# A nanobody against the strands of an acyl-CoA thioesterase

The surface this nanobody covered lay mostly on β-strands of an acyl-CoA thioesterase from Acidobacteriota, with a few loop residues at its margins. It mixed tyrosine, methionine and small nonpolar side chains with charged arginines and glutamates. Every structure and outcome described here came from computation, and none was measured in a laboratory.

Target sequence: MGEPYCWRSRIRFSDTDASGRIHYSAMFRHMEAAEDEFLRTIGFPYAETEPASQLSFPRVHVEAQFVGPLHYDDEVETQVTVERVGESSFTLYFMSVANGAAVARGRITAVCMSIATQRSTPLPDGLAEALRAHRG

Starting nanobody sequence: EVQLVESGGGLVQAGGSLRLSCVASGITIDDRDMAWYRQPPGNERDWVATIHRGLKVYADSVKGRFTVSRDNAKNTLYLQMNSLEPEDTATYYCWDWDSEIWGQGTLVTVSS

Predicted structure:
């Protein structure tokens, strides 16, 4: 197995609630950032792929489980792997570690959609191949 | 019904090794997101290791000493524990992230 992609981020003051712990919605933003940077690293950033191919990638499923504490200024390492590649969709798996311990895990499923038809359409061949190469 | 059954715990001297097993029924483990946790006496459960497909992630306290693996033919998750330290004394639990099922635990006692 190759090494999984790892994206590093930091819990900012604006990510926290009144208790000083991470607000639940902030972790979804960190996962989405990891998703964007993962796709960039494998050669298919959404910002270029969508306009070049007249596609959109709506996220149809997003989940997270918070299994450890996160506070302001913690460094988080989020490991991203590809869990599933379908004909028109893919699922990314996220595992976040801070201070040497698991703090979160999650999944994002995106569907490839034609802007012209507003229907799901097969993943571009290059994207599908790149995703399969990173299947965990 | 999903069930996880841990075994292999026991008393071992510091520096020794143990292999823990977690036999699953009601699920097939080969693609699942599974983990080992441990609960030291009088403390909360601490994450030890996660395995998801080929991905293996370890707590800093056990890196280089513990290895998680699975045998799909036996539907069994393993934790190989080497260079054991008294601080590794705990009840060890198998965990399935997707069904959120715990095993019953197996006690590991590391004596000096």
């Amino acid at each position: 197995m190759g090494e999984p992609y790892c994206w590093r981020s930091r819990i900012r003051f604006s990510d926290t609630d009144a208790s000083g712990r991470i607000h639940y919605s902030a972790m979804f933003r960190h996962m989405e950032a990891a998703e964007d940077e993962f796709l960039r690293t494998i050669g298919f950033p959404y910002a270029e792929t969508e306009p070049a191919s007249q596609l959109s990638f709506p996220r149809v499923h997003v989940e997270a489980q918070f299994v450890g504490p996160l506070h302001y200024d913690d460094e988080v390492e989020t490991q991203v792997t590809v869990e599933r590649v379908g004909e028109s969709s893919f699922t990314l798996y996220f595992m976040s570690v801070a201070n040497g311990a698991a703090v979160a895990r999650g999944r994002i499923t995106a569907v490839c959609m034609s802007i012209a038809t507003q229907r799901s359409t097969p993943l571009p061949d290059g994207l599908a191949e790149a995703l399969r190469a990173h299947r965990g | 019904e999903v069930q996880l059954v841990e075994s292999g715990g026991g008393l071992v001297q510091a520096g020794g090794s143990l292999r823990l097993s977690c036999v699953a029924s009601g699920i097939t483990i080969d693609d699942r997101d599974m983990a080992w946790y441990r609960q030291p006496p009088g403390n909360e459960r601490d994450w030890v290791a996660t395995i998801h497909r080929g991905l293996k992630v370890y707590a800093d306290s056990v890196k280089g000493r513990f290895t998680v693996s699975r045998d799909n033919a036996k539907n069994t998750l393993y934790l190989q524990m080497n260079s054991l330290e008294p601080e590794d004394t705990a009840t060890y639990y198998c965990w399935d992230w997707d069904s959120e099922i715990w095993g019953q635990g197996t006690l590991v006692t590391v004596s000096s």

Residues are numbered sequentially along each chain, without an antibody numbering scheme, and all replacements were in the binder.

In the starting model, the binder's CDR1 loop placed D33 against target Y93 and R105. CDR2 reached target E83, Y93 and M95, while CDR3 met V67, R105 and R107. From the framework, binder W47 rested on target M95, A101 and A102, and binder D60 shared a backbone hydrogen bond with target G100.

## R to H at position 53 and D to W at position 98

The first variant replaced R with H at position 53 and D with W at position 98, and predicted binding was reduced. Binder R53, in CDR2, had hydrogen-bonded to the backbone of target E83 and touched G136. Binder D98, in CDR3, had formed salt bridges with target R105 and R107, despite lying near the like-charged E63.

The variant could not be placed reliably on the target. Losing an acid beside the arginines may have been costly, but either replacement could have been responsible.

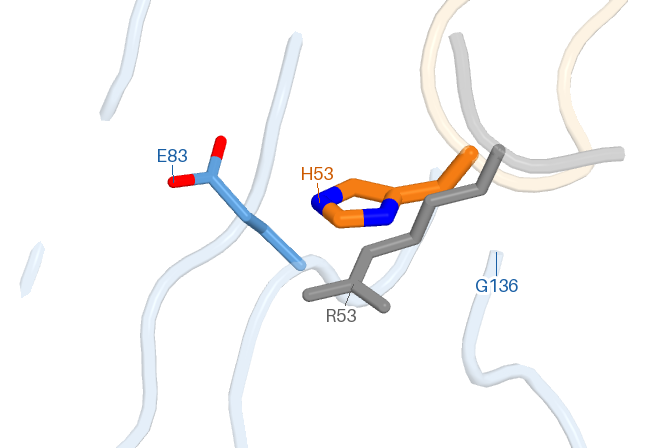
R to H at position 53 near target E83 and G136, with the old side chain gray, the new one orange and target residues blue. Dashes in these pictures mark polar contacts in a single prediction; the text goes by what most predictions agree on, which may be fewer bonds.

## R to K at position 53 and L to M at position 55

With R to K at position 53 and L to M at position 55, the nanobody was predicted to bind worse. Binder L55, also in CDR2, had nestled against target P4, Q79, T81 and Y93. Lysine keeps arginine's charge and methionine keeps leucine's nonpolar character, yet the model found no dependable arrangement for the complex. Even conservative replacements can change shape and flexibility enough to matter.

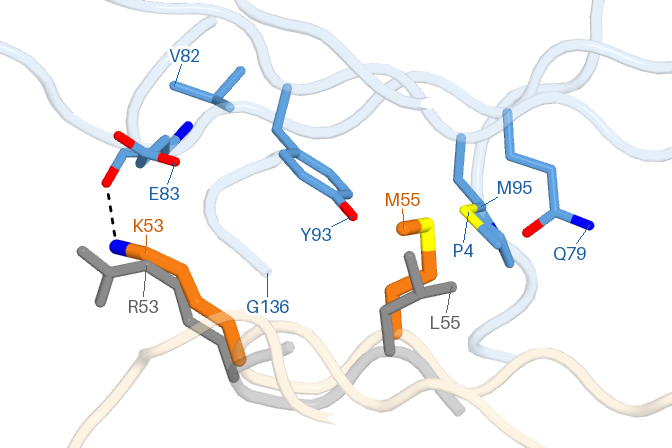
R to K at position 53 and L to M at position 55, with target residues including P4, Q79, E83 and Y93.

## D to E at position 31

Replacing D with E at position 31 left predicted binding essentially unchanged. Neither acid at this CDR1 position made lasting contact with the target, so the extra length probably had nothing to act on. The starting sequence remained the best design so far.

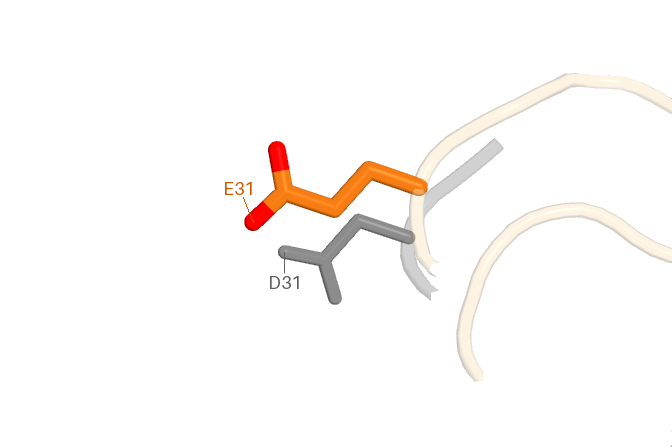
D to E at position 31, with no target residue close enough to be drawn.

## A to S at position 59

A to S at position 59 was predicted to impair binding. The alanine, in CDR2, had only grazed target G100, and with serine the binder's placement became uncertain. The added hydroxyl might have disturbed the neighboring backbone bond from binder D60, but the contacts did not establish a cause.

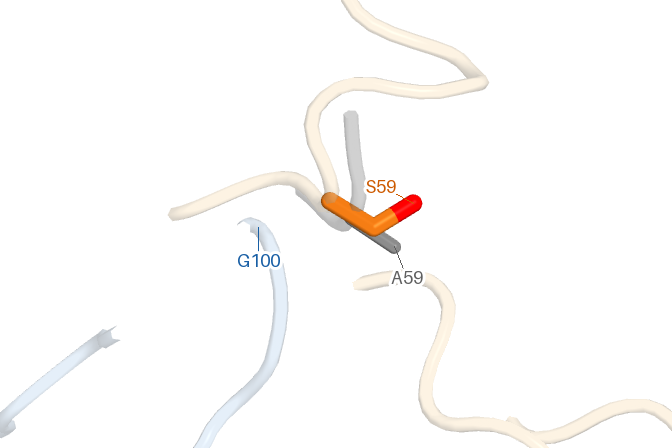
A to S at position 59 beside target G100.

## R to M at position 53

When R to M at position 53 was tested alone, predicted binding was improved. Methionine gave up the hydrogen bond to the backbone of target E83, but lay against E83 and kept the contact with G136. A flexible, uncharged chain may have suited this spot because it could fit closely without a charged tip needing water or partners. M53 was carried forward.

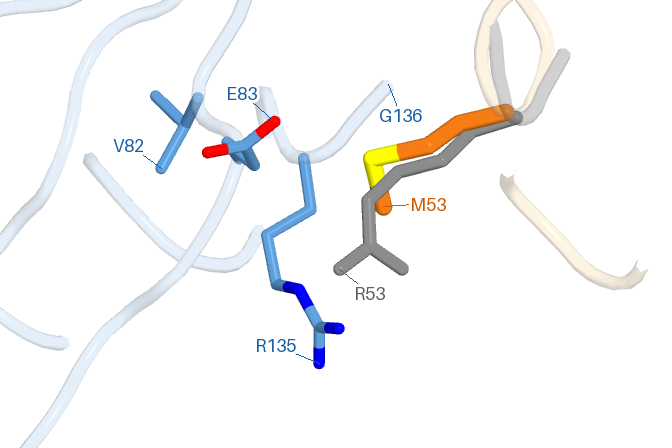
R to M at position 53 among target V82, E83, R135 and G136.

## W to E at position 97 and D to N at position 98

Combining W to E at position 97 with D to N at position 98 greatly reduced predicted binding. In CDR3, W97 had leaned on target V67 and R105, while D98 paired with R105 and R107. No trustworthy pose emerged for the variant. It had lost both a broad aromatic surface and an established charge partner, and a new acid one position over evidently did not compensate.

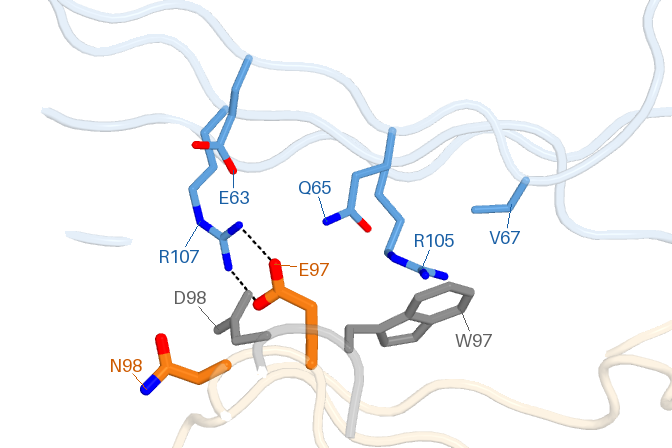
W to E at position 97 and D to N at position 98, near target E63, Q65, V67, R105 and R107.

## H to K at position 52 and V to W at position 57

The variant carrying H to K at position 52 and V to W at position 57 was predicted to bind better. Like the histidine, K52 touched target E83 and Y93, but it turned a hydrogen bond with E83 into a salt bridge, while coming near the positive R107. Binder V57 had only brushed target Q79, M95 and V97. The larger W57 spread over Q79, Y93 and M95 and hydrogen-bonded to Q79.

Nearby, binder T50 gained a hydrogen bond to target R105, and binder L55 lost contact with Y93. Better charge pairing and fuller coverage of the strands could each have helped. Both CDR2 replacements were kept.

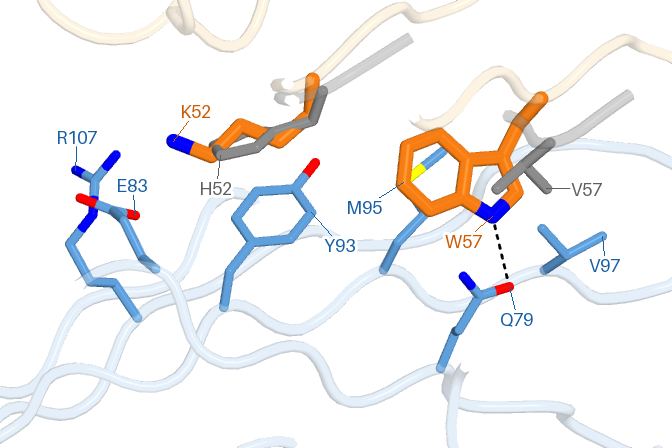
H to K at position 52 and V to W at position 57, with target residues including Q79, E83, Y93, M95 and R107.

## D to Y at position 33 and W to G at position 57

Predicted binding fell sharply with D to Y at position 33 and W to G at position 57. Binder D33 had hydrogen-bonded to target Y93 and formed a salt bridge with R105. Tyrosine put a bulky neutral ring in its place, while glycine removed the side chain covering target Q79, Y93 and M95. Either change might explain why the model could not settle on a complex.

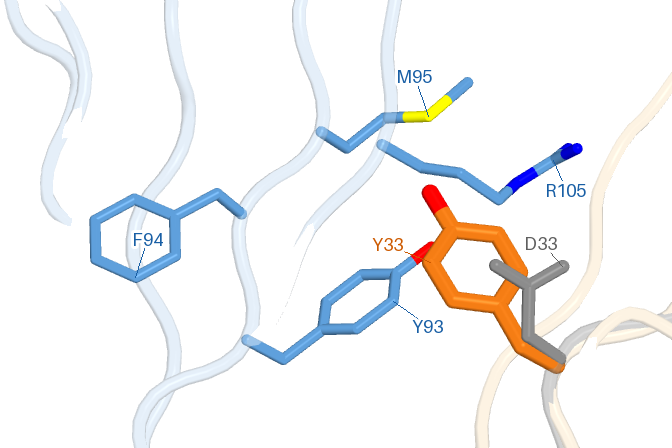
D to Y at position 33, laid onto the earlier design's pose, near target Y93, F94, M95 and R105.

## Y to L at position 58

Y to L at position 58 made no appreciable difference to predicted binding. The CDR2 tyrosine had skimmed target G100, and leucine made no persistent contact, suggesting that the ring added little to the interface. The best design so far retained Y58.

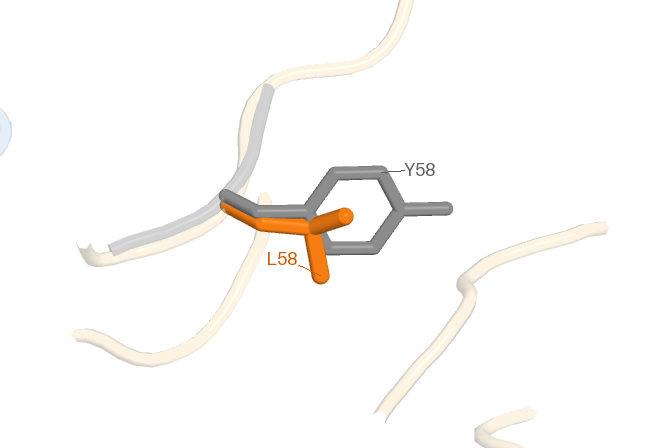
Y to L at position 58, with no target residue near enough to appear.

## G to R at position 54 and W to D at position 95

Together, G to R at position 54 and W to D at position 95 were predicted to improve binding. In CDR2, both G54 and R54 made only glancing contact with target G136. In CDR3, W95 had hardly reached target Q65 and R105, whereas D95 formed a salt bridge with R105. Binder T50 lost its hydrogen bond to that arginine.

Trading a poorly engaged ring for a complementary charge was a plausible source of the gain, although it was not tested alone. Both replacements went forward.

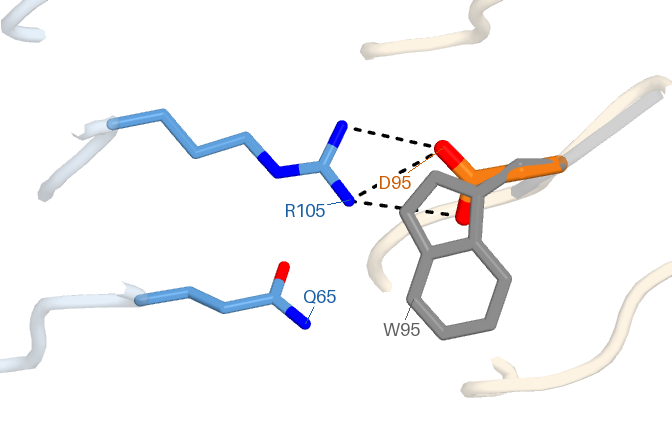
W to D at position 95 beside target Q65 and R105.

## D to E at position 95 and E to Q at position 100

After D to E at position 95 and E to Q at position 100, predicted binding was improved. Binder E95 preserved the salt bridge with target R105, and neither residue at CDR3 position 100 held a contact with the target. The longer acid may have reached more comfortably, or removing a charge may have helped indirectly, but the contacts left the gain unexplained. This became the best design so far.

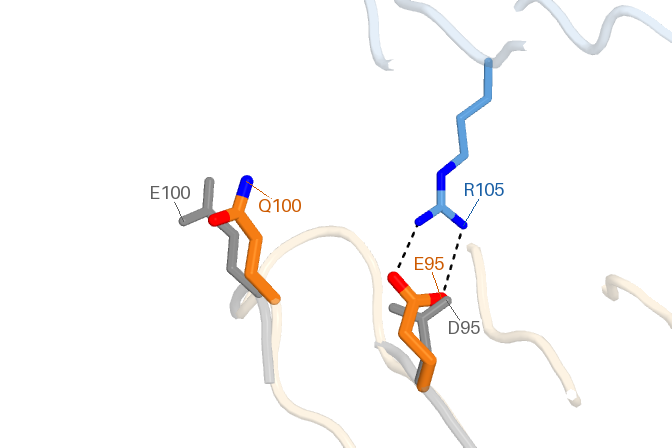
D to E at position 95 and E to Q at position 100, with target R105.

## W to R at position 57 and D to E at position 98

A variant with W to R at position 57 and D to E at position 98 was predicted to bind far worse. Binder R57 still hydrogen-bonded to target Q79 and touched M95, but no longer met Y93. Binder E98 kept the salt bridge to target R107 and was no longer close to E63. Since that charge pairing survived, the lost aromatic coverage seemed the likelier cause, though the longer acid could not be ruled out.

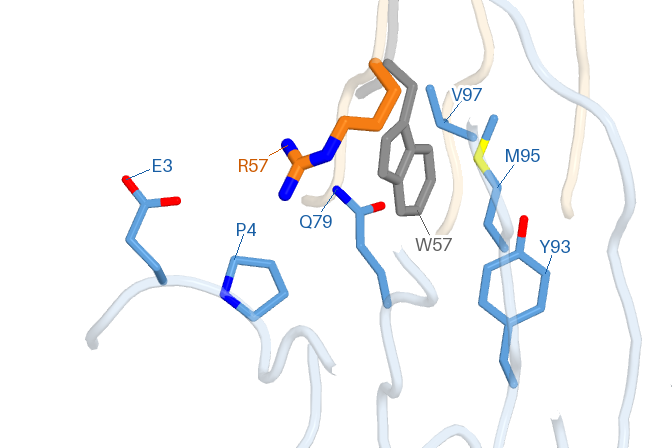
W to R at position 57, with target residues including Q79, Y93, M95 and V97.

## D to N at position 33 and W to F at position 57

D to N at position 33, paired with W to F at position 57, reduced predicted binding. Binder N33 hydrogen-bonded to target Y93 and R105 but, being neutral, could not keep the salt bridge. F57 still covered target Q79, Y93 and M95, but lacked the ring nitrogen that lets tryptophan donate a hydrogen bond to Q79. Binder L55 regained contact with Y93, which apparently did not offset these losses.

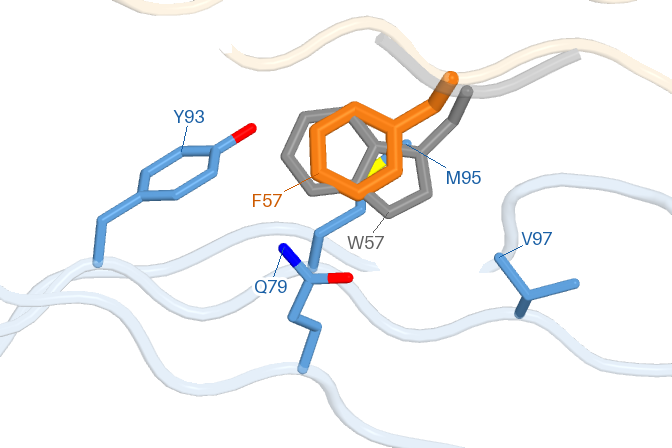
W to F at position 57 against target Q79, Y93, M95 and V97.

## D to W at position 33 and W to D at position 97

Introducing D to W at position 33 and W to D at position 97 was predicted to impair binding severely. By this stage, binder W97 lay against target E63, Q65, Y93, R105, G106 and R107, and hydrogen-bonded to Q65. The exchange removed that broad contact along with the salt bridge from binder D33, and no reliable pose was found. Overall composition was the same, so the placement of the acid and the ring appeared to matter.

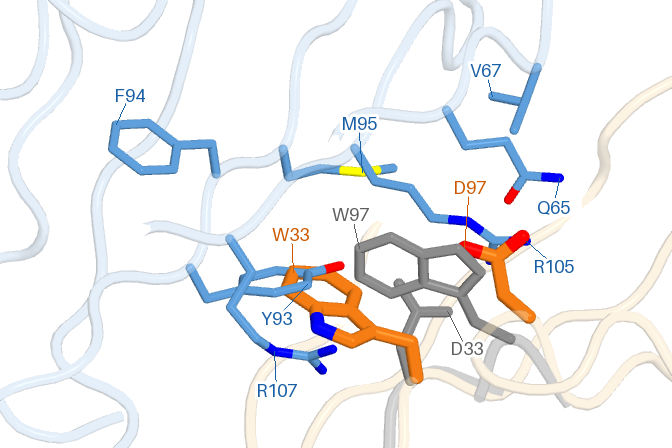
D to W at position 33 and W to D at position 97, shown with target residues including Q65, Y93, M95, R105 and R107.

## T to V at position 50

With T to V at position 50, the nanobody was predicted to bind worse. The CDR2 threonine had rested on target M95, which valine scarcely reached despite its similar size. Binder W47 also lost M95, and binder M53 lost target E83 and G136. Meanwhile, binder W97 gained contacts with target V67 and M95 and a backbone hydrogen bond to Q65. These scattered changes suggested that exchanging a hydroxyl for a methyl had shifted how the binder sat, so T50 stayed.

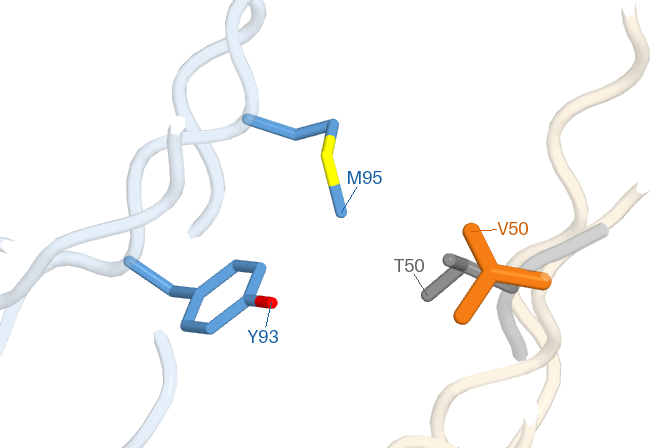
T to V at position 50 near target Y93 and M95.

## The resulting design

The best design overall carried K52, M53, R54, W57, E95 and Q100. It was predicted to bind far better than the starting nanobody, and its interface was modelled with confidence. In this model, binder R54 also touched target M1 and hydrogen-bonded to the backbone of G136.

Final nanobody sequence: EVQLVESGGGLVQAGGSLRLSCVASGITIDDRDMAWYRQPPGNERDWVATIKMRLKWYADSVKGRFTVSRDNAKNTLYLQMNSLEPEDTATYYCEDWDSQIWGQGTLVTVSS

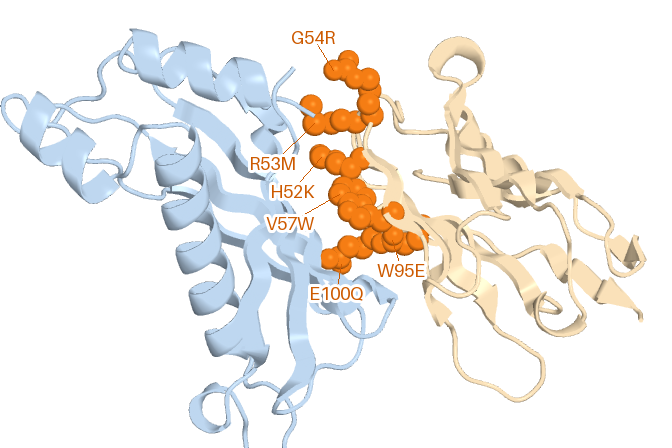
The whole final complex, with the target pale blue, the binder pale orange and side chains that differ from the start as orange spheres.

## What this target wants from a binder

The predictions favored large aromatic side chains on the strands, with complementary charges alongside. Binder W57 covered target Q79, Y93 and M95, and binder W97 spanned the patch around Q65, R105 and R107, each also making a hydrogen bond. Acids at binder positions 33 and 95 paired with target R105, binder D98 with R107, and binder K52 with E83. Most of these preferences were inferred from paired replacements, so their individual weights remained uncertain.

Single replacements supported methionine over arginine at position 53, threonine over valine at 50 and alanine over serine at 59. Binder W47 and D60 contacted the target around G100 to A102 but were never varied, while positions 31 and 58 tolerated the replacements tried. The predictions argued against removing the charge at 33 or 98, giving up tryptophan at 57 or 97, and assuming that a similar side chain would be a harmless substitute.